Designing a minibinder against an Actinomycetes glutaredoxin

Target glutaredoxin: MTHAEAVRAAAGGAVVVYWRKGCPFTARSRLVLGSRAREAVWVDVWADPDASAYVRSVDGGDEVVPTVVIGGRPHTNPSPRVVARALAARRR

Starting binder, 73 residues: QDEPLSEAELREFDRKFNEFLANGGFARAGRLSRRPKALGKKVPRSSPAYRALLREEEAEGSRADRAFEALFN

Backbone model:
Amino acid sequence: MTHAEAVRAAAGGAVVVYWRKGCPFTARSRLVLGSRAREAVWVDVWADPDASAYVRSVDGGDEVVPTVVIGGRPHTNPSPRVVARALAARRR
Amino acid sequence: QDEPLSEAELREFDRKFNEFLANGGFARAGRLSRRPKALGKKVPRSSPAYRALLREEEAEGSRADRAFEALFN
């Protein structure tokens, strides 16, 4: 999904995960979420320069992933449990 | 509806994750990711040069991700 699509989804209450291939903490979170990973919106910052720019703007200039938007607010490298609870709370 | 991992399952997951890290399972991906980070400070990340560098990085990143995921299949 593109960053533009993710911004619209976040405005609708979606949990958005900014990630890249080969990131250990992203891989960890994806597996802890299991099938619930499909409930989140995933944006590859290496595939989308606008997504990279957004992440760098909220993380002090560095492309720190995972960065997860919950309730419209960015969270830098949140624990997988935080993401799982956000998805559970959103279930309607 | 999927159930969350139990406490025992999370402990086993964390053990496997930490062991995979300690064995260098993401080490090459980590080393390679330094090159696009450095170039991205000099040119736009949309540029052809930056995109070309990322293709090699993405291949190794995908390999590391699949190797980690295979521990749980």
């Amino acid at each position: 999904m593109t960053h533009a699509e993710a911004v619209r989804a976040a405005a609708g209450g979606a949990v958005v995960v900014y990630w890249r291939k080969g990131c250990p903490f992203t891989a960890r979170s994806r597996l802890v979420l299991g099938s619930r990973a499909r409930e989140a919106v995933w944006v590859d910052v290496w595939a989308d320069p606008d997504a990279s720019a957004y992440v760098r703007s909220v993380d002090g200039g560095d492309e720190v992933v995972p960065t997860v938007v919950i309730g419209g607010r960015p969270h830098t490298n949140p624990s997988p449990r935080v993401v799982a609870r956000a998805l559970a709370a959103r279930r309607r | 509806q999927d159930e969350p991992l139990s406490e025992a399952e999370l402990r086993e997951f964390d053990r496997k994750f930490n062991e995979f890290l300690a064995n260098g399972g993401f080490a090459r991906a980590g080393r390679l990711s330094r090159r696009p980070k450095a170039l991205g400070k000099k040119v736009p990340r949309s540029s052809p040069a930056y995109r070309a560098l990322l293709r090699e990085e993405e291949a190794e990143g995908s390999r590391a991700d699949r190797a980690f995921e295979a521990l749980f299949n």

The binder's first and third helices cover the target helix bearing Pro24, Phe25, Ala27, Arg28, Leu31 and Val32. Its second and third helices meet the target loops carrying Lys21, Gly22 and Trp46. All structures and binding outcomes here are computed predictions, not measurements. Every mutation is in the binder, and each variant is compared with the current lead, initially the starting design.

1. Is the Glu57→Ala variant predicted to improve on the current lead? Yes, it is an improvement, and it becomes the lead. Both side chains rest against target Trp46 from helix 3, while binder Gly61 loses a backbone hydrogen bond to target Gly22. Alanine may preserve the ring contact without the cost of partly burying a charge.

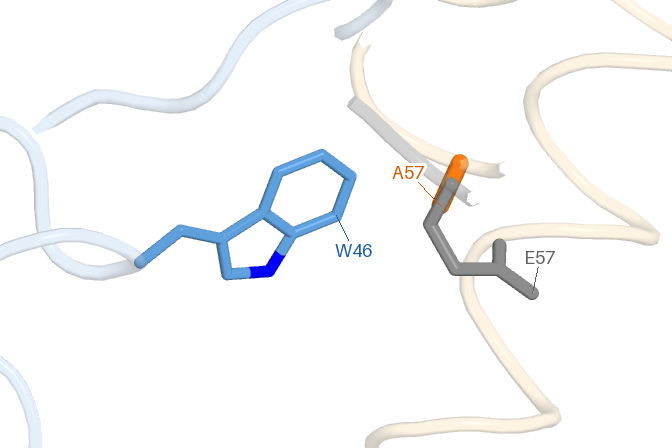
Glu57→Ala beside target Trp46, with the old side chain gray, the new one orange and the target blue. In every panel, a dashed line is a polar contact in that particular model; some don't hold up in repeat predictions, and the text doesn't count them.

2. Would Phe17→Trp help or hurt the predicted interaction? Neither, really, so phenylalanine stays. Either ring in helix 1 lies against target Pro24, Phe25 and Arg28. Tryptophan adds a hydrogen bond to the Pro24 backbone, and binder Asp14 pairs with target Arg28, but the extra contacts bring no clear benefit.

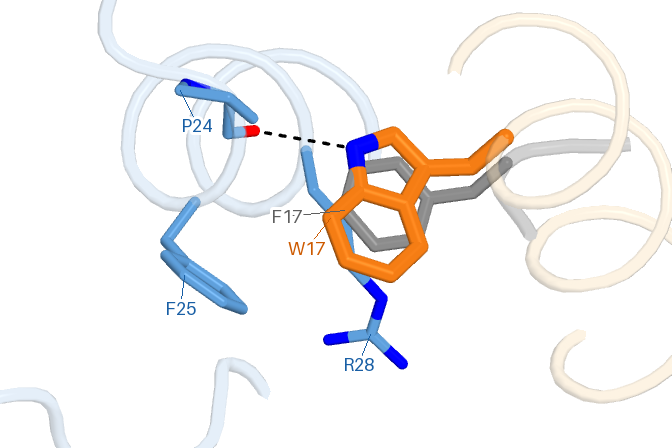
Phe17→Trp with target Pro24, Phe25 and Arg28.

3. What does Glu69→Asp do to binding? It leaves predicted binding essentially unchanged and is not kept. The shorter acid in helix 3 retains the salt bridge to target Arg30 but no longer reaches target Leu31, suggesting that this particular touch matters little.

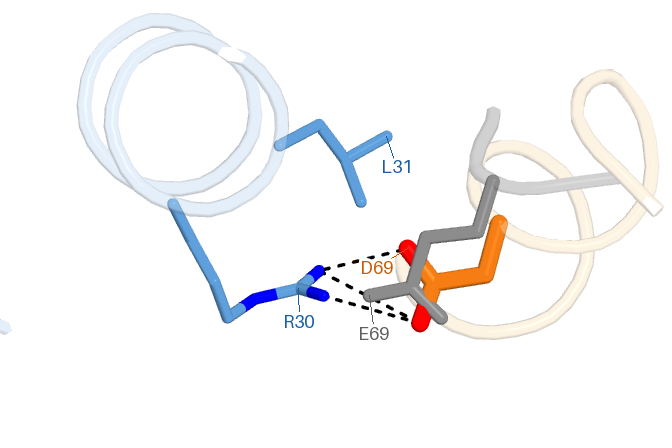
Glu69→Asp with target Arg30 and Leu31.

4. How does Gly61→Gln with Ser62→Tyr look for binding? Poor: predicted binding deteriorates sharply, and the lead stands. In the lead, both helix 3 positions skim target Lys21, and Gly61 also grazes target Gly22. The variant cannot be placed reliably, perhaps because larger side chains crowd this loop.

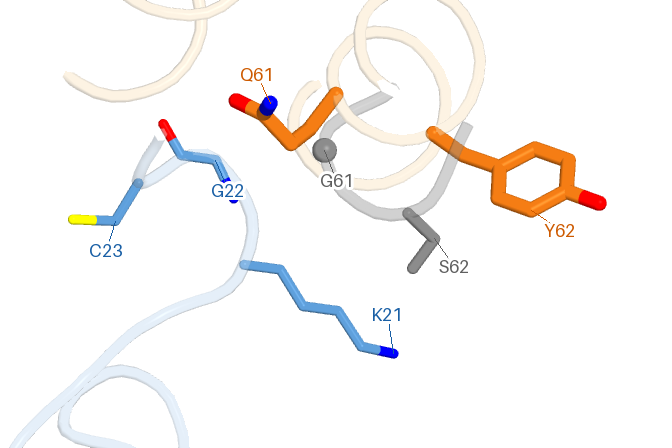
Gly61→Gln and Ser62→Tyr with target Lys21, Gly22 and Cys23.

5. Does the variant with Asp65→Tyr and Glu69→Val hold the target more tightly? Seemingly not; its modelled grip loosens greatly, so both are dropped. In the lead's helix 3, Asp65 hydrogen-bonds to the backbone of target Gly22 and Glu69 pairs with target Arg30. Replacing both acids leaves no dependable pose, and either change could be responsible.

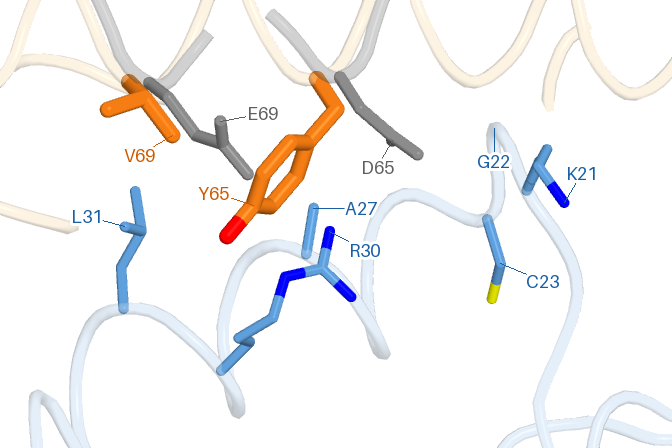
Asp65→Tyr and Glu69→Val overlaid on the earlier pose, near target Gly22, Arg30 and Leu31.

6. Is Asp65→Tyr alone predicted to improve on the current lead? No, it is a large step backward and is discarded. This mutation suffices to make the binder's placement uncertain. Aspartate's compact carboxylate probably suits the backbone of target Gly22 in a way that a bulky ring cannot.

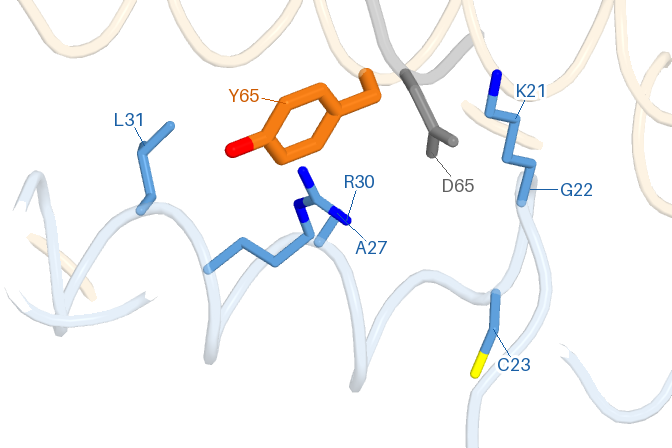
Asp65→Tyr with target Lys21, Gly22, Cys23 and Ala27.

7. Would Phe13→Glu with Ser33→Gln help or hurt? Neither, by prediction, and the lead stays. Binder position 13 trades aromatic packing against target Arg28 and Val32 for a salt bridge to Arg28, still touching target Leu31. In helix 2, glutamine meets target Trp46 as serine does. New charge pairing may offset the lost packing.

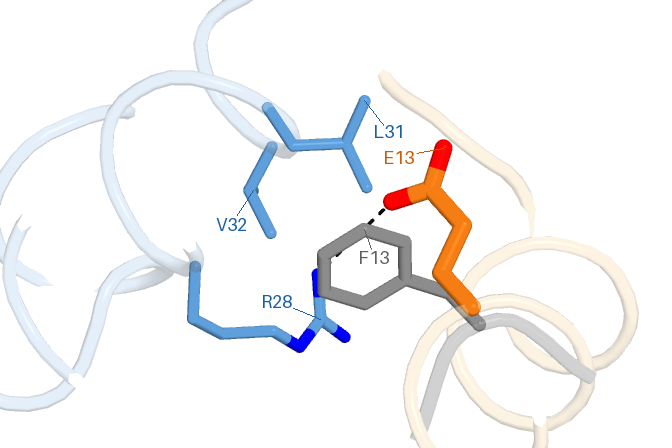
Phe13→Glu with target Arg28, Leu31 and Val32.

8. What do Ala29→Leu and Asp65→Tyr do to binding? They severely impair predicted binding, and neither is kept. Binder Ala29, in helix 2, brushes target Gly22, the hydrogen-bond partner of binder Asp65. No trustworthy pose emerges, but since the tyrosine is so damaging alone, leucine's effect remains unknown.

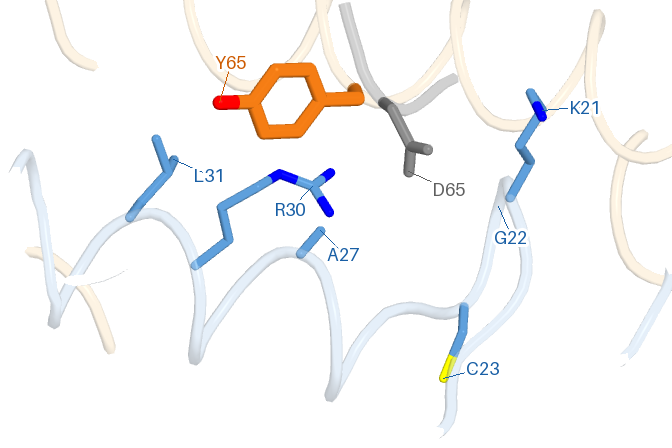
Asp65→Tyr overlaid on the earlier pose, near target Lys21, Gly22 and Cys23.

9. How does Phe17→Arg with Phe68→Arg look? Poor: computed binding falls steeply, and the pair is dropped. Binder Phe17 covers target Pro24, Phe25 and Arg28, while binder Phe68 covers target Ala27 and Leu31. The new contacts are uncertain, but positive charges plausibly suit neither this mostly nonpolar face nor its arginine.

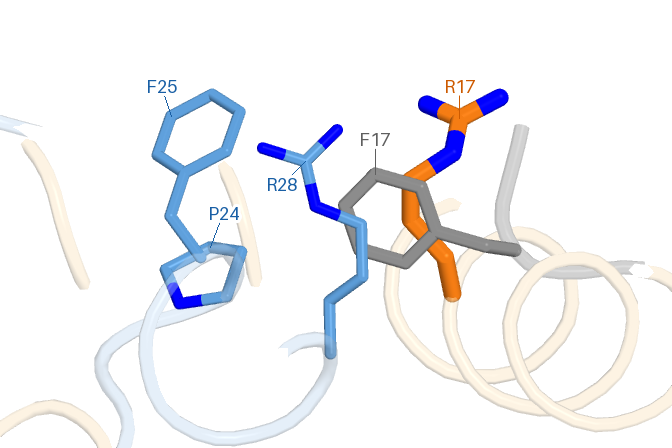
Phe17→Arg overlaid on the earlier pose, with target Pro24, Phe25 and Arg28.

10. Does the Gly61→Gln variant hold on more tightly? Seemingly not; its predicted grip is far looser, so glycine stays. Even without a change at binder Ser62, glutamine leaves the pose unresolved. Glycine's slight contact with target Lys21 and Gly22 may mark a spot with little room for a side chain.

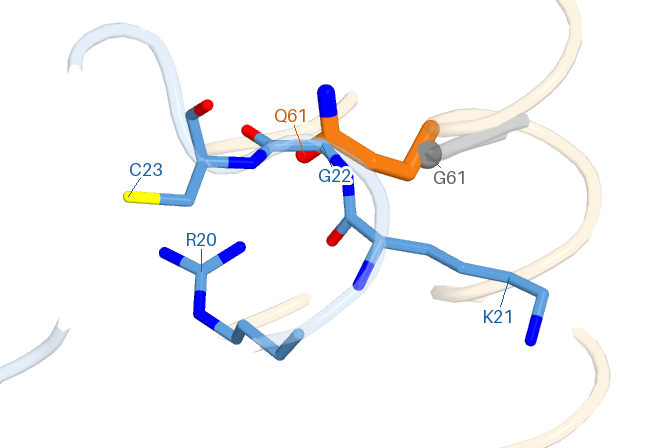
Gly61→Gln overlaid on the earlier pose, with target Arg20, Lys21, Gly22 and Cys23.

11. Is Leu5→Tyr with Pro36→Leu predicted to improve on the current lead? Yes, and both are carried forward. Tyrosine keeps the N-terminal loop against target Val32. In helix 2, leucine reaches target Trp46, whereas proline has no lasting target contact, and binder Ser33 shifts from that ring to hydrogen-bond with target Arg20. Added packing or a steadier helix could contribute, though neither mutation is tested alone.

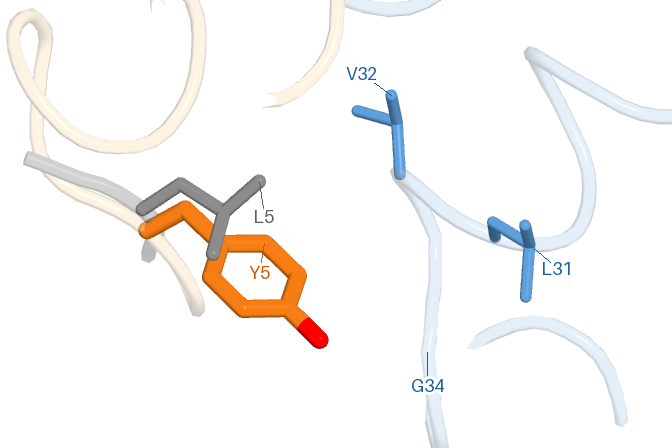
Leu5→Tyr with target Leu31, Val32 and Gly34.

12. Would Glu3→Leu help or hurt the interaction? It is predicted to help, and it joins the lead. Glutamate in the N-terminal loop has no stable target partner, while leucine nestles against target Val32, Leu33, Arg81 and Ala84. Binder Pro4 also gains contact with target Leu33. A nonpolar side chain seems to anchor the loop and extend the interface.

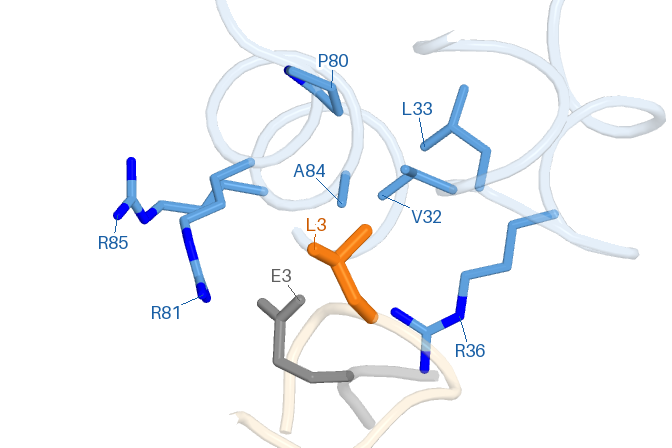
Glu3→Leu with target Val32, Leu33, Arg81 and Ala84.

13. What do Ser33→Asp and Phe68→Met do to binding? Predicted binding stays about the same, so neither is adopted. Aspartate replaces serine's hydrogen bond to target Arg20 with a salt bridge and hydrogen-bonds to target Trp46, but lies near the negative target Glu63. Methionine keeps the ring's contacts with target Ala27 and Leu31, losing Arg28. Gains and costs may cancel.

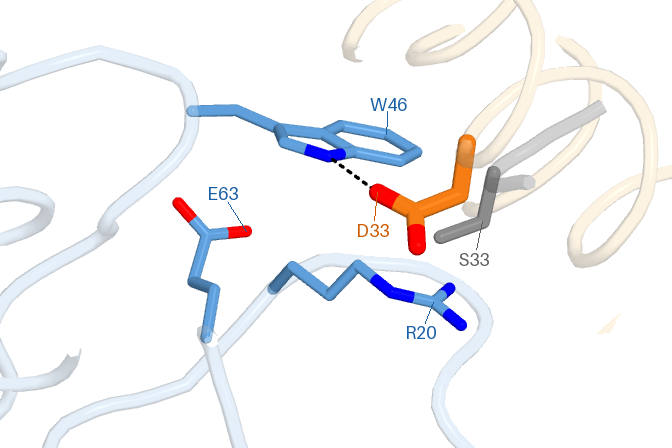
Ser33→Asp with target Arg20, Trp46 and Glu63.

14. How does Phe13→Tyr with Gly61→Leu look? Poor: predicted binding is far weaker, and the lead stands. Binder Phe13 sits on target Leu31 and Val32, and binder Gly61 skims the target loop; the variant has no reliable pose. Crowding at position 61 would fit the glutamine result, though the tyrosine cannot be cleared.

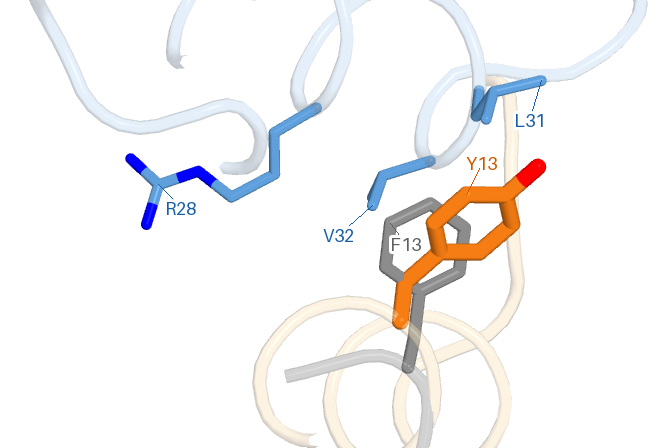
Phe13→Tyr overlaid on the earlier pose, with target Arg28, Leu31 and Val32.

15. Does the variant with Ala57→Leu and Phe68→Tyr hold on more tightly? Seemingly not; its computed grip slackens greatly, and both are dropped. Binder position 57 still meets target Trp46, and position 68 still meets target Ala27, Arg28 and Leu31. However, binder Ala29, Ser33 and Leu36 lose their contacts with target Gly22, Arg20 and Trp46, respectively. Added bulk at either site may displace helix 2.

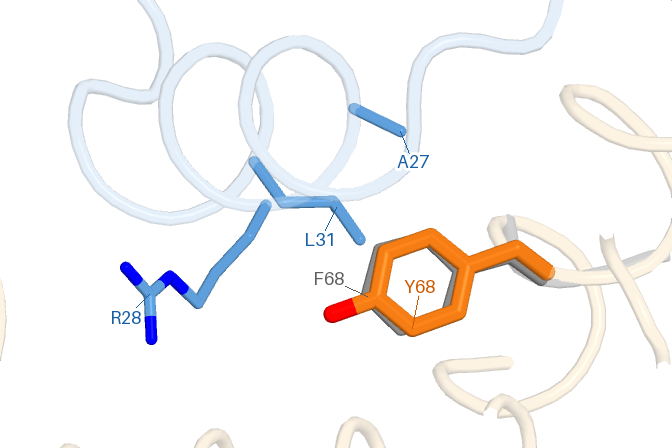
Phe68→Tyr with target Ala27, Arg28 and Leu31.

16. Is Asp2→Glu predicted to improve on the current lead? No, it is roughly equal, so aspartate stays. The binder backbone here hydrogen-bonds to target Arg36 either way. The longer acid adds a salt bridge to target Arg85, perhaps worth little on a flexible tail.

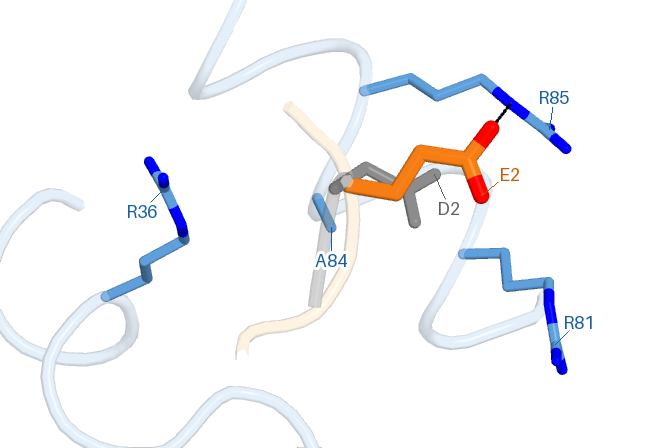
Asp2→Glu with target Arg36, Arg81, Ala84 and Arg85.

17. Would Phe13→Ile with Ser33→Arg help or hurt? Together they help predicted binding, and both are kept. Isoleucine preserves packing against target Leu31 and Val32. Arginine gives up serine's hydrogen bond to target Arg20, but lies on target Trp46, pairs with target Asp62 and hydrogen-bonds to the backbone of target Glu63. These gains may outweigh Arg20's nearby positive charge and binder Arg45's lost links to target Ser52 and Glu63, though neither mutation can be credited separately.

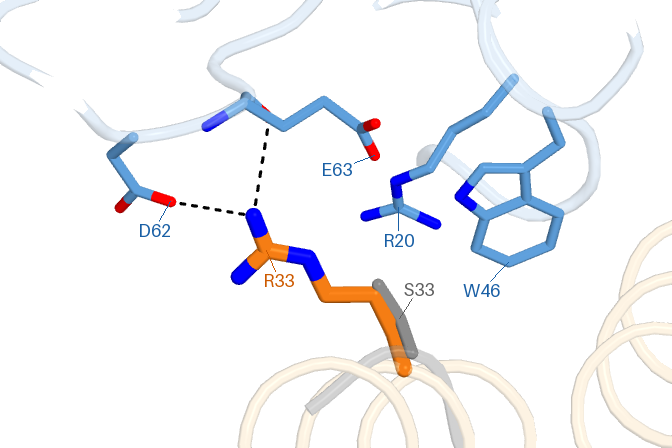
Ser33→Arg with target Arg20, Trp46, Asp62 and Glu63.

18. What do Glu7→Asn and Phe17→Tyr do to binding? They greatly impair predicted binding and are discarded. In the lead's helix 1, Glu7 pairs with target Arg81, and Phe17 covers target Pro24, Phe25 and Arg28. Losing the salt bridge or burying a hydroxyl could hurt, but without a credible pose the cause stays open.

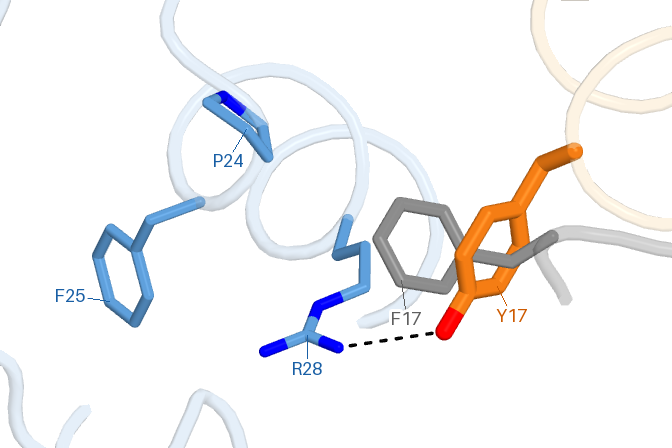
Phe17→Tyr with target Pro24, Phe25 and Arg28.

The best design is predicted to bind far better than the start. It carries Glu3→Leu, Leu5→Tyr, Phe13→Ile, Ser33→Arg, Pro36→Leu and Glu57→Ala.

Final binder: QDLPYSEAELREIDRKFNEFLANGGFARAGRLRRRLKALGKKVPRSSPAYRALLREAEAEGSRADRAFEALFN

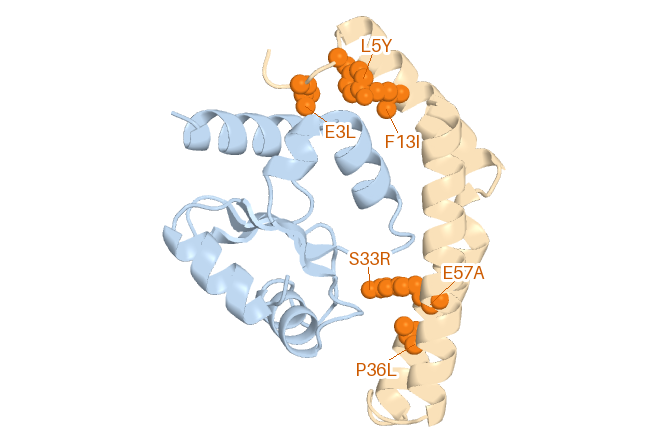
The final complex, with the target pale blue, the binder pale orange and side chains that differ from the start as orange spheres.

What does this target want from a binder? The predictions favor nonpolar cover from target Pro24 to Leu33, supplied by binder Ile13, Phe17, Leu21, Phe26, Phe68 and Phe72 and extended by Leu3 and Tyr5. Around target Trp46, they favor alanine over glutamate at binder position 57, alongside binder Leu54, Leu36 and Arg33, the last two supported only as halves of paired mutations. At target Gly22, they favor a tiny Gly61 and a hydrogen-bonding Asp65 on the binder.

They argue most clearly against bulk at binder position 61 and tyrosine at 65. Arginines at 17 and 68, Leu57 with Tyr68, and Asn7 with Tyr17 are also disfavored as binder combinations. An extra hydrogen bond or salt bridge does not by itself ensure better predicted binding.